User: The target is a flavodoxin-like domain-containing protein from Oerskovia, possibly just one domain of it, and the binder is a 66-residue minibinder.

Target: MTNRGENLTAAVVYESMFGNCEKVARQIAAGMATGVPVKVVDVADAVADPSLLDDVDLVVAGGPTHSMSMSRPGTRAEAVQRSGGTVPARNVGLREWCVALPDHSEGTGPRWVTTFDTRTALGRAIPSSASRAAARIITRKGYEMLVPLKSFLVEDAAGPLVDGHMEQAYVWGESIAAALRAKAPLTV

Starting binder: LKKKLNKKEQDKVKEEYKEALLKHWISKGIIQTEEDKKEFLEQMEDAKKAPIDPFMEYMKALLKQN

Here is the predicted structure of the unmutated complex.
């Protein structure tokens, strides 16, 4: 007998090519862990084995912003070249995870999804990002965002994170955990 | 003083950058399908809400990539 309404759990699912988005994902998860059980899953693993997200109530999904959106095969190939060419070709990113997510009405996915991205400071004033593109797909499938999406800035594609943004990730994680706990029914 | 563009001029510049970037990304294989193009147009409508100077700076950087 599961105690579903009282023990909500989460996963942070991330795409990362240069390591920046992984650092952000783990920091978000660290903040969330202060309030709810949370695991961190590479997006390629989540697509290859959807059972990794079974019994997860909230997915926090994120990836790097490539050219105003989520990565594509062409932009992933370019990112590999920028890294010195040692990373193998990637077929799977945040976009593929979003596309694979079942329609919410089917009842087989998480209850909520929230999105984040990393992007360069040059794009800070541009309201078009990987998190926004992901949210568009996810909300068209009927999912609700638990909290508003968030962007985290990097100085350059290879990093580092802009000063203060790792702390912002942790604090955002705490706020996500609080929001998720508020969904649990009260037990007297 | 930097020349100030009125709203109509700004909209024209943003549209010109949209057309240039679309052509560039098609030629580079970044936009391959009709679904890719639909997403690009949606993303660009959001991006065009930005103030003109950061919009232009970002578009120039994107046109230099690839």
């Amino acid at each position: 007998m599961t105690n579903r309404g009282e023990n909500l759990t989460a996963a942070v699912v991330y795409e990362s090519m240069f390591g920046n988005c992984e650092k952000v994902a783990r920091q978000i998860a660290a903040g969330m862990a202060t309030g709810v059980p949370v695991k961190v899953v590479d997006v390629a693993d989540a697509v290859a084995d959807p059972s990794l997200l079974d019994d997860v109530d909230l997915v926090v999904a994120g990836g790097p912003t490539h050219s105003m959106s989520m990565s594509r095969p062409g932009t992933r190939a370019e990112a590999v070249q920028r890294s010195g060419g040692t990373v193998p070709a990637r077929n799977v990113g945040l976009r593929e995870w979003c596309v694979a997510l079942p329609d919410h009405s089917e009842g087989t996915g998480p209850r909520w999804v929230t999105t984040f991205d990393t992007r360069t400071a040059l794009g800070r004033a541009i309201p078009s990002s990987a998190s926004r593109a992901a949210a568009r797909i996810i909300t068209r499938k009927g999912y609700e965002m638990l909290v508003p999406l968030k962007s985290f800035l990097v100085e350059d594609a290879a990093g580092p994170l802009v000063d203060g943004h790792m702390e912002q990730a942790y604090v955002w994680g705490e706020s996500i955990a609080a929001a998720l706990r508020a969904k649990a029914p009260l037990t007297v | 003083l930097k020349k100030k563009l009125n709203k109509k001029e700004q909209d024209k510049v943003k549209e010109e950058y949209k057309e240039a970037l679309l052509k560039h990304w098609i030629s580079k294989g970044i936009i391959q399908t009709e679904e890719d193009k639909k997403e690009f147009l949606e993303q660009m409508e959001d991006a065009k809400k930005a103030p003109i100077d950061p919009f232009m700076e970002y578009m120039k950087a994107l046109l230099k990539q690839n």

What is the site like?

Advisor: Target loops present Ser67, Met68, Ser69, Arg72 and the stretch from Leu122 to Ser128, while helices add Arg95, Arg132, Arg136 and Arg140. All structures and outcomes here are computed rather than measured, so effects on binding are predictions.

User: The first mutant changes the binder's methionine 59 to tryptophan, in helix 3, where it only grazes the target's Met68. What happens?

Advisor: The modelled interface deteriorates, so the start remains the running best. Trp59 does rest against Met68, and the contacts don't explain the loss.

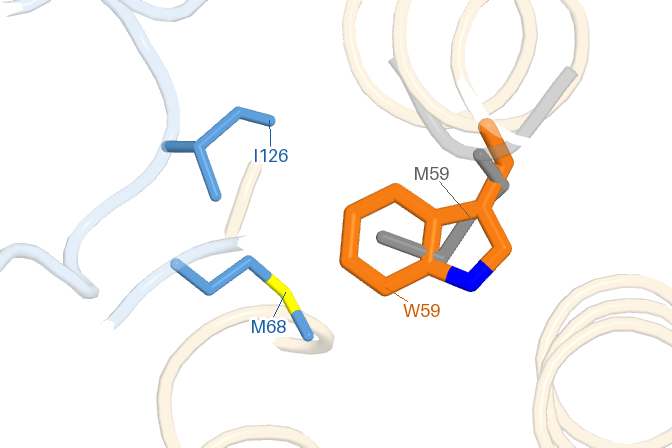
Methionine 59 to tryptophan near Met68 and Ile126, with the old side chain gray, the new one orange and target residues blue. Only one of the repeated predictions is pictured each time, with dashes for its possible hydrogen bonds; the text goes by what most predictions agree on, which may be fewer bonds.

User: What about glutamate 39 to glutamine, in helix 2? Glu39 hydrogen-bonds to the target's Ser69 and forms salt bridges with Arg72 and Arg95.

Advisor: This edit worsens the modelled interface. Gln39 retains only a hydrogen bond to Arg95. A neutral amide cannot balance the arginines' charge, which probably accounts for the decline.

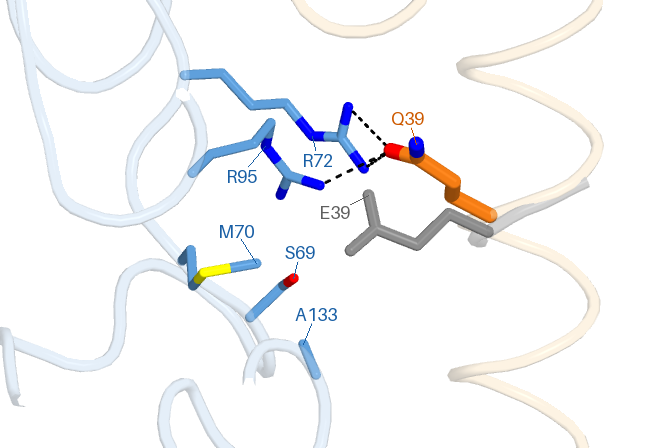
Glutamate 39 to glutamine, with the target's Ser69, Arg72 and Arg95.

User: And glutamine 43 to aspartate, in the same helix? Gln43 lies against the target's Ser69 and hydrogen-bonds to Ser128.

Advisor: The modelled interface improves, making this mutant the running best. Asp43 keeps a backbone hydrogen bond with Ser128, bonds to Ser69 in place of the binder's Glu39, and forms a salt bridge with Arg136. A short acid likely suits this spot because it can serve both serine and arginine.

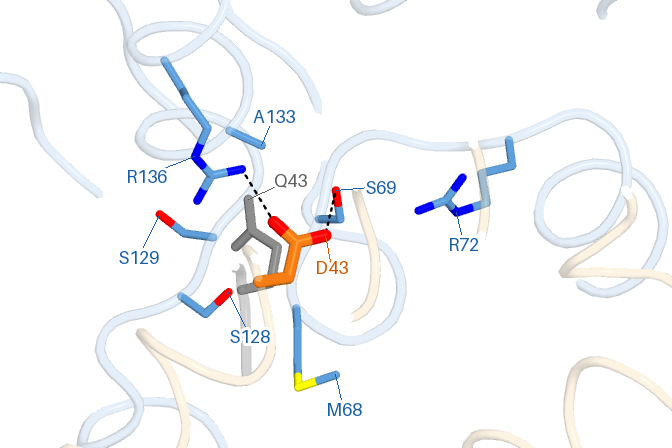
Glutamine 43 to aspartate, with the target's Ser69, Ser128 and Arg136.

User: Next door, Glu42 leans on the target's Arg136 and pairs with both it and Arg140. How does glutamate 42 to aspartate fare?

Advisor: The modelled interface is about the same, so Glu42 stays. Asp42 still touches Arg136 but forms a salt bridge only with Arg140. Nearby binder acids may already satisfy Arg136.

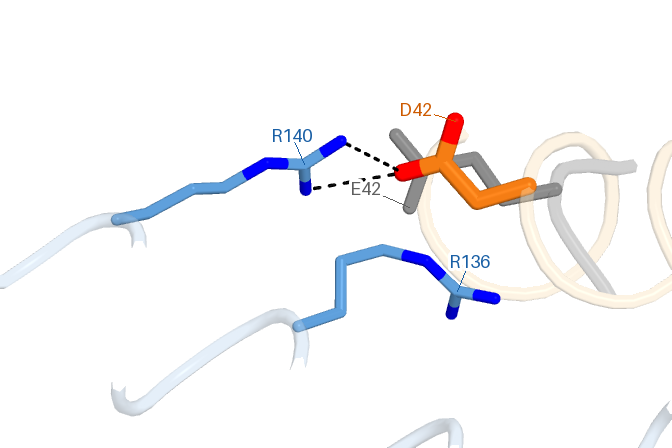
Glutamate 42 to aspartate, with the target's Arg136 and Arg140.

User: In helix 1, Trp25 sits against the target's Ser67 and Met68. What does tryptophan 25 to tyrosine do?

Advisor: It improves the modelled interface and joins Asp43 in the running best. Tyr25 leaves Met68 but touches and hydrogen-bonds to Ser67. Elsewhere, the binder's Asp36 gains a backbone hydrogen bond with Arg72, while Glu42 loses its Arg136 salt bridge. The smaller ring may let the binder settle more comfortably.

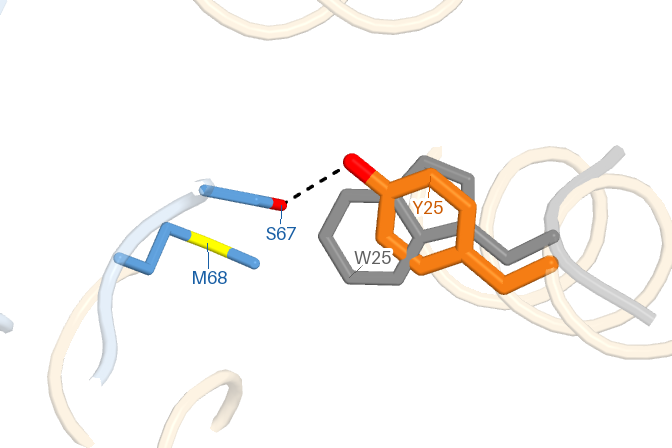
Tryptophan 25 to tyrosine, with the target's Ser67 and Met68.

User: What of isoleucine 30 to serine? This loop residue covers the target's Gly74 and Thr75.

Advisor: Here the modelled interface deteriorates. Ser30 trades that packing for a hydrogen bond to Glu78, and the binder's Asp36 and Glu39 both lose their salt bridges to Arg72. Isoleucine's nonpolar bulk probably steadies this whole region.

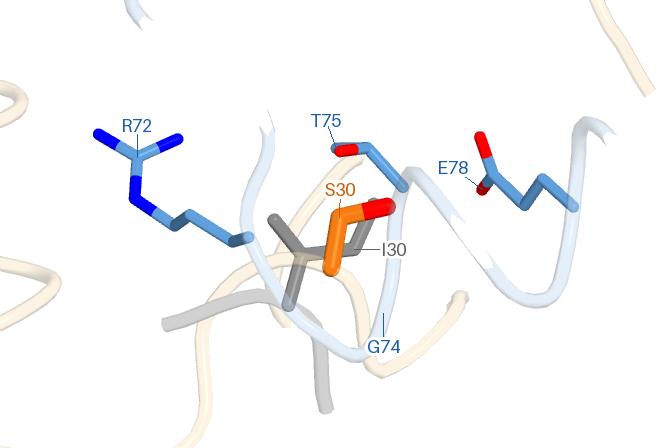
Isoleucine 30 to serine, with the target's Arg72, Gly74, Thr75 and Glu78.

User: Ala47, in helix 2, touches the target's Met68. How does alanine 47 to leucine turn out?

Advisor: The mutant has a poorer modelled interface than the running best. Leu47 reaches both Met68 and Ile126, but the binder's Ala50 shifts from Ile126 to Pro127, and Met59 leaves Met68. The larger side chain seems to displace its neighbours.

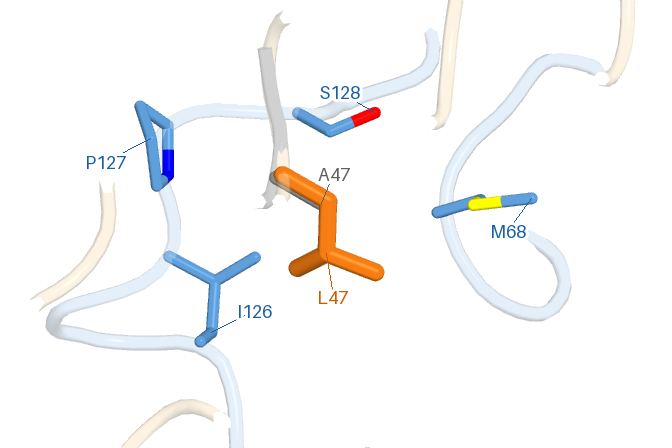
Alanine 47 to leucine, with the target's Met68, Ile126 and Pro127.

User: Suppose we change tyrosine 25 to phenylalanine, removing the hydroxyl that bonds to the target's Ser67?

Advisor: The modelled interface holds steady, and Tyr25 is retained. Phe25 still rests on Ser67 without the hydrogen bond. That suggests tyrosine's advantage over tryptophan comes from ring size or shape more than from its hydroxyl.

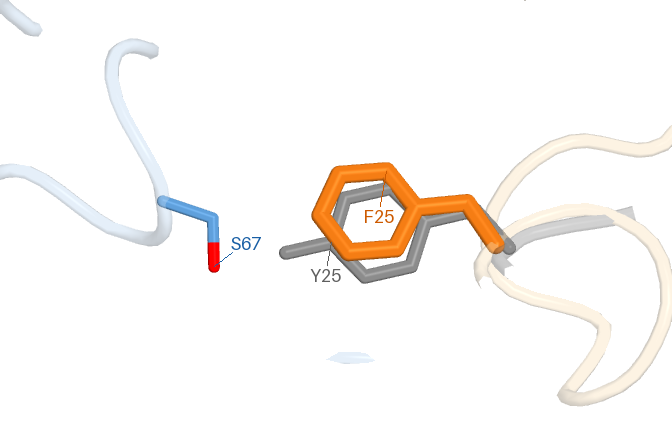
Tyrosine 25 to phenylalanine, with the target's Ser67.

User: In helix 3, Glu57 lies along the target's Leu122. Does glutamate 57 to lysine matter?

Advisor: Reversing the charge leaves the modelled interface essentially unchanged, so Glu57 stays. Lys57 also touches Leu122, presumably through the hydrocarbon stem that both side chains offer.

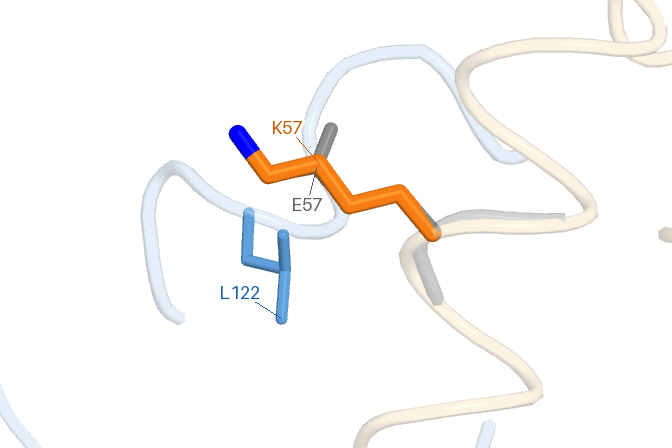
Glutamate 57 to lysine, with the target's Leu122.

User: How about methionine 44 to phenylalanine? Met44, in helix 2, presses on the target's Met68.

Advisor: Little changes in the modelled interface, and the running best stands. Phe44 keeps that contact, while the binder's Phe40 reaches Met68 and Met59 lets go. Either hydrophobic side chain appears adequate.

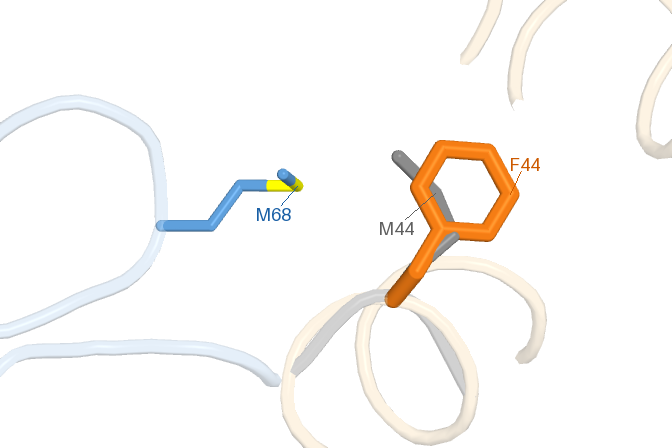
Methionine 44 to phenylalanine, with the target's Met68.

User: Gln65, at the end of helix 3, just brushes the target's Arg82. What follows from glutamine 65 to glutamate?

Advisor: The modelled interface neither improves nor deteriorates noticeably, so Gln65 remains. Glu65 sits near the like-charged Glu78 and makes no salt bridge with Arg82. This position is probably too peripheral for the repulsion to count.

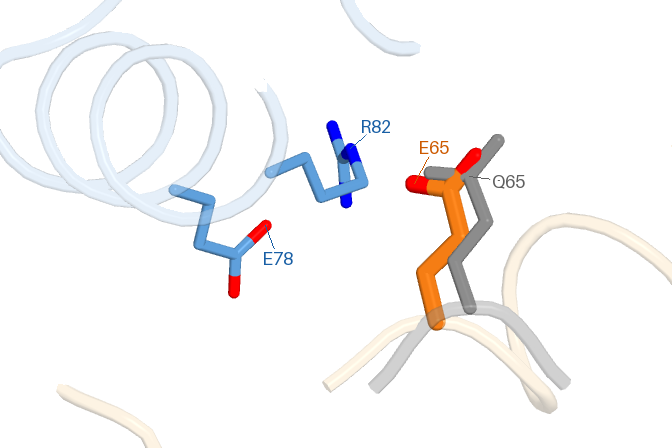
Glutamine 65 to glutamate, with the target's Glu78 and Arg82.

User: In the same helix, Leu62 now rests on the target's Ser67. And leucine 62 to methionine?

Advisor: The modelled interface is comparable, and Leu62 is kept. Met62 makes the same contact, as might be expected from a flexible, nonpolar side chain of similar size.

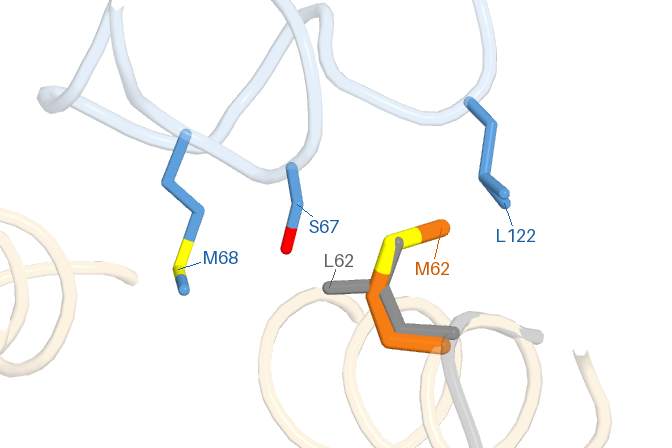
Leucine 62 to methionine, with the target's Ser67, Met68 and Leu122.

User: Asp36, in helix 2, meets the target's Arg72 through packing, a salt bridge and a backbone hydrogen bond. What does aspartate 36 to serine do?

Advisor: With this edit the modelled interface deteriorates. Ser36 hardly reaches Arg72. Being shorter and uncharged, it likely cannot hold the arginine as aspartate does.

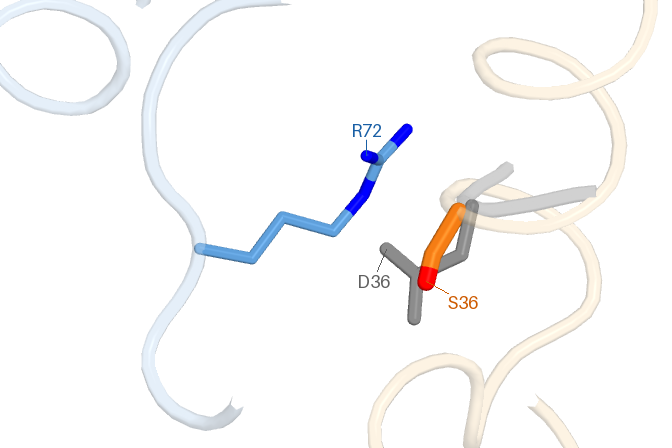
Aspartate 36 to serine, with the target's Arg72.

User: Further along, Asp46 touches the target's Ser128 and pairs with Arg136. What about aspartate 46 to glutamine?

Advisor: The modelled interface stays level, so the edit is not carried forward. Gln46 lies against Ser128 and Arg132 without the salt bridge. The binder's Glu42 regains its pairing with Arg136, which may compensate.

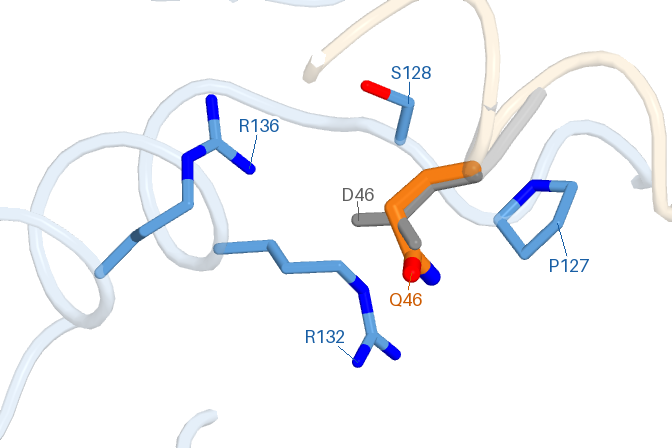
Aspartate 46 to glutamine, with the target's Ser128, Arg132 and Arg136.

User: Returning to Leu62 and its contact with the target's Ser67, how does leucine 62 to tryptophan fare?

Advisor: The modelled interface gets worse. Trp62 scarcely touches Ser67, while the binder's Tyr25 loses its packing there and Met59 leaves Met68. Since methionine is tolerated, the large, rigid ring is the likely problem.

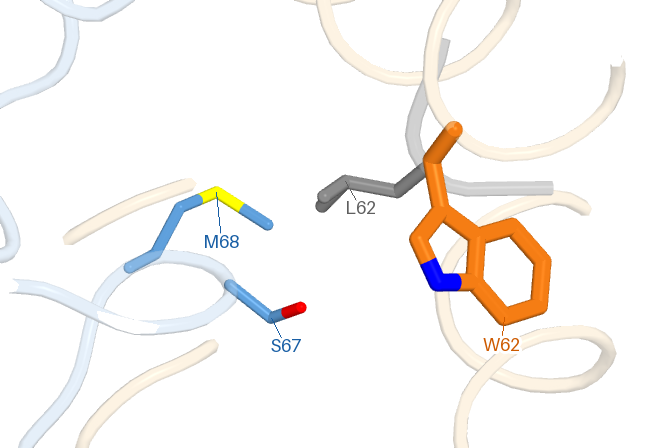
Leucine 62 to tryptophan, with the target's Ser67 and Met68.

User: Which design is best overall?

Advisor: The one carrying glutamine 43 to aspartate and tryptophan 25 to tyrosine. Its modelled interface is far better than the start's and is predicted with confidence.

Final binder: LKKKLNKKEQDKVKEEYKEALLKHYISKGIIQTEEDKKEFLEDMEDAKKAPIDPFMEYMKALLKQN

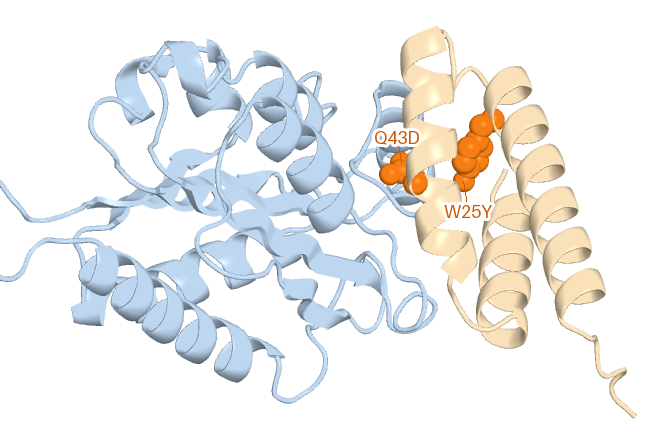
The final complex, with the target pale blue, the binder pale orange and the changed side chains as orange spheres.

User: So what does this target want from a binder?

Advisor: The predictions favor acids along helix 2: Asp36 facing the target's Arg72, Glu39 between Arg72 and Arg95, and Asp43 by Ser69 and Arg136. Binder position 42 accepts either acid, and 46 tolerates glutamine.

They also favor a snug nonpolar surround for the target's Met68, supplied by the binder's Met44, Ala47, Met59 and Tyr58. That tyrosine also reaches Leu122 and Ile126, though no edit tests it. Against the target's Ser67, tyrosine or phenylalanine suits position 25, and leucine or methionine suits 62. Ile30 is preferred over serine for covering Gly74 and Thr75, while charge seems to matter little at 57 and 65.

The predictions argue against removing the charge at 36 or 39, and against extra bulk near Ser67 and Met68, whether leucine at 47 or tryptophan at 25, 59 or 62.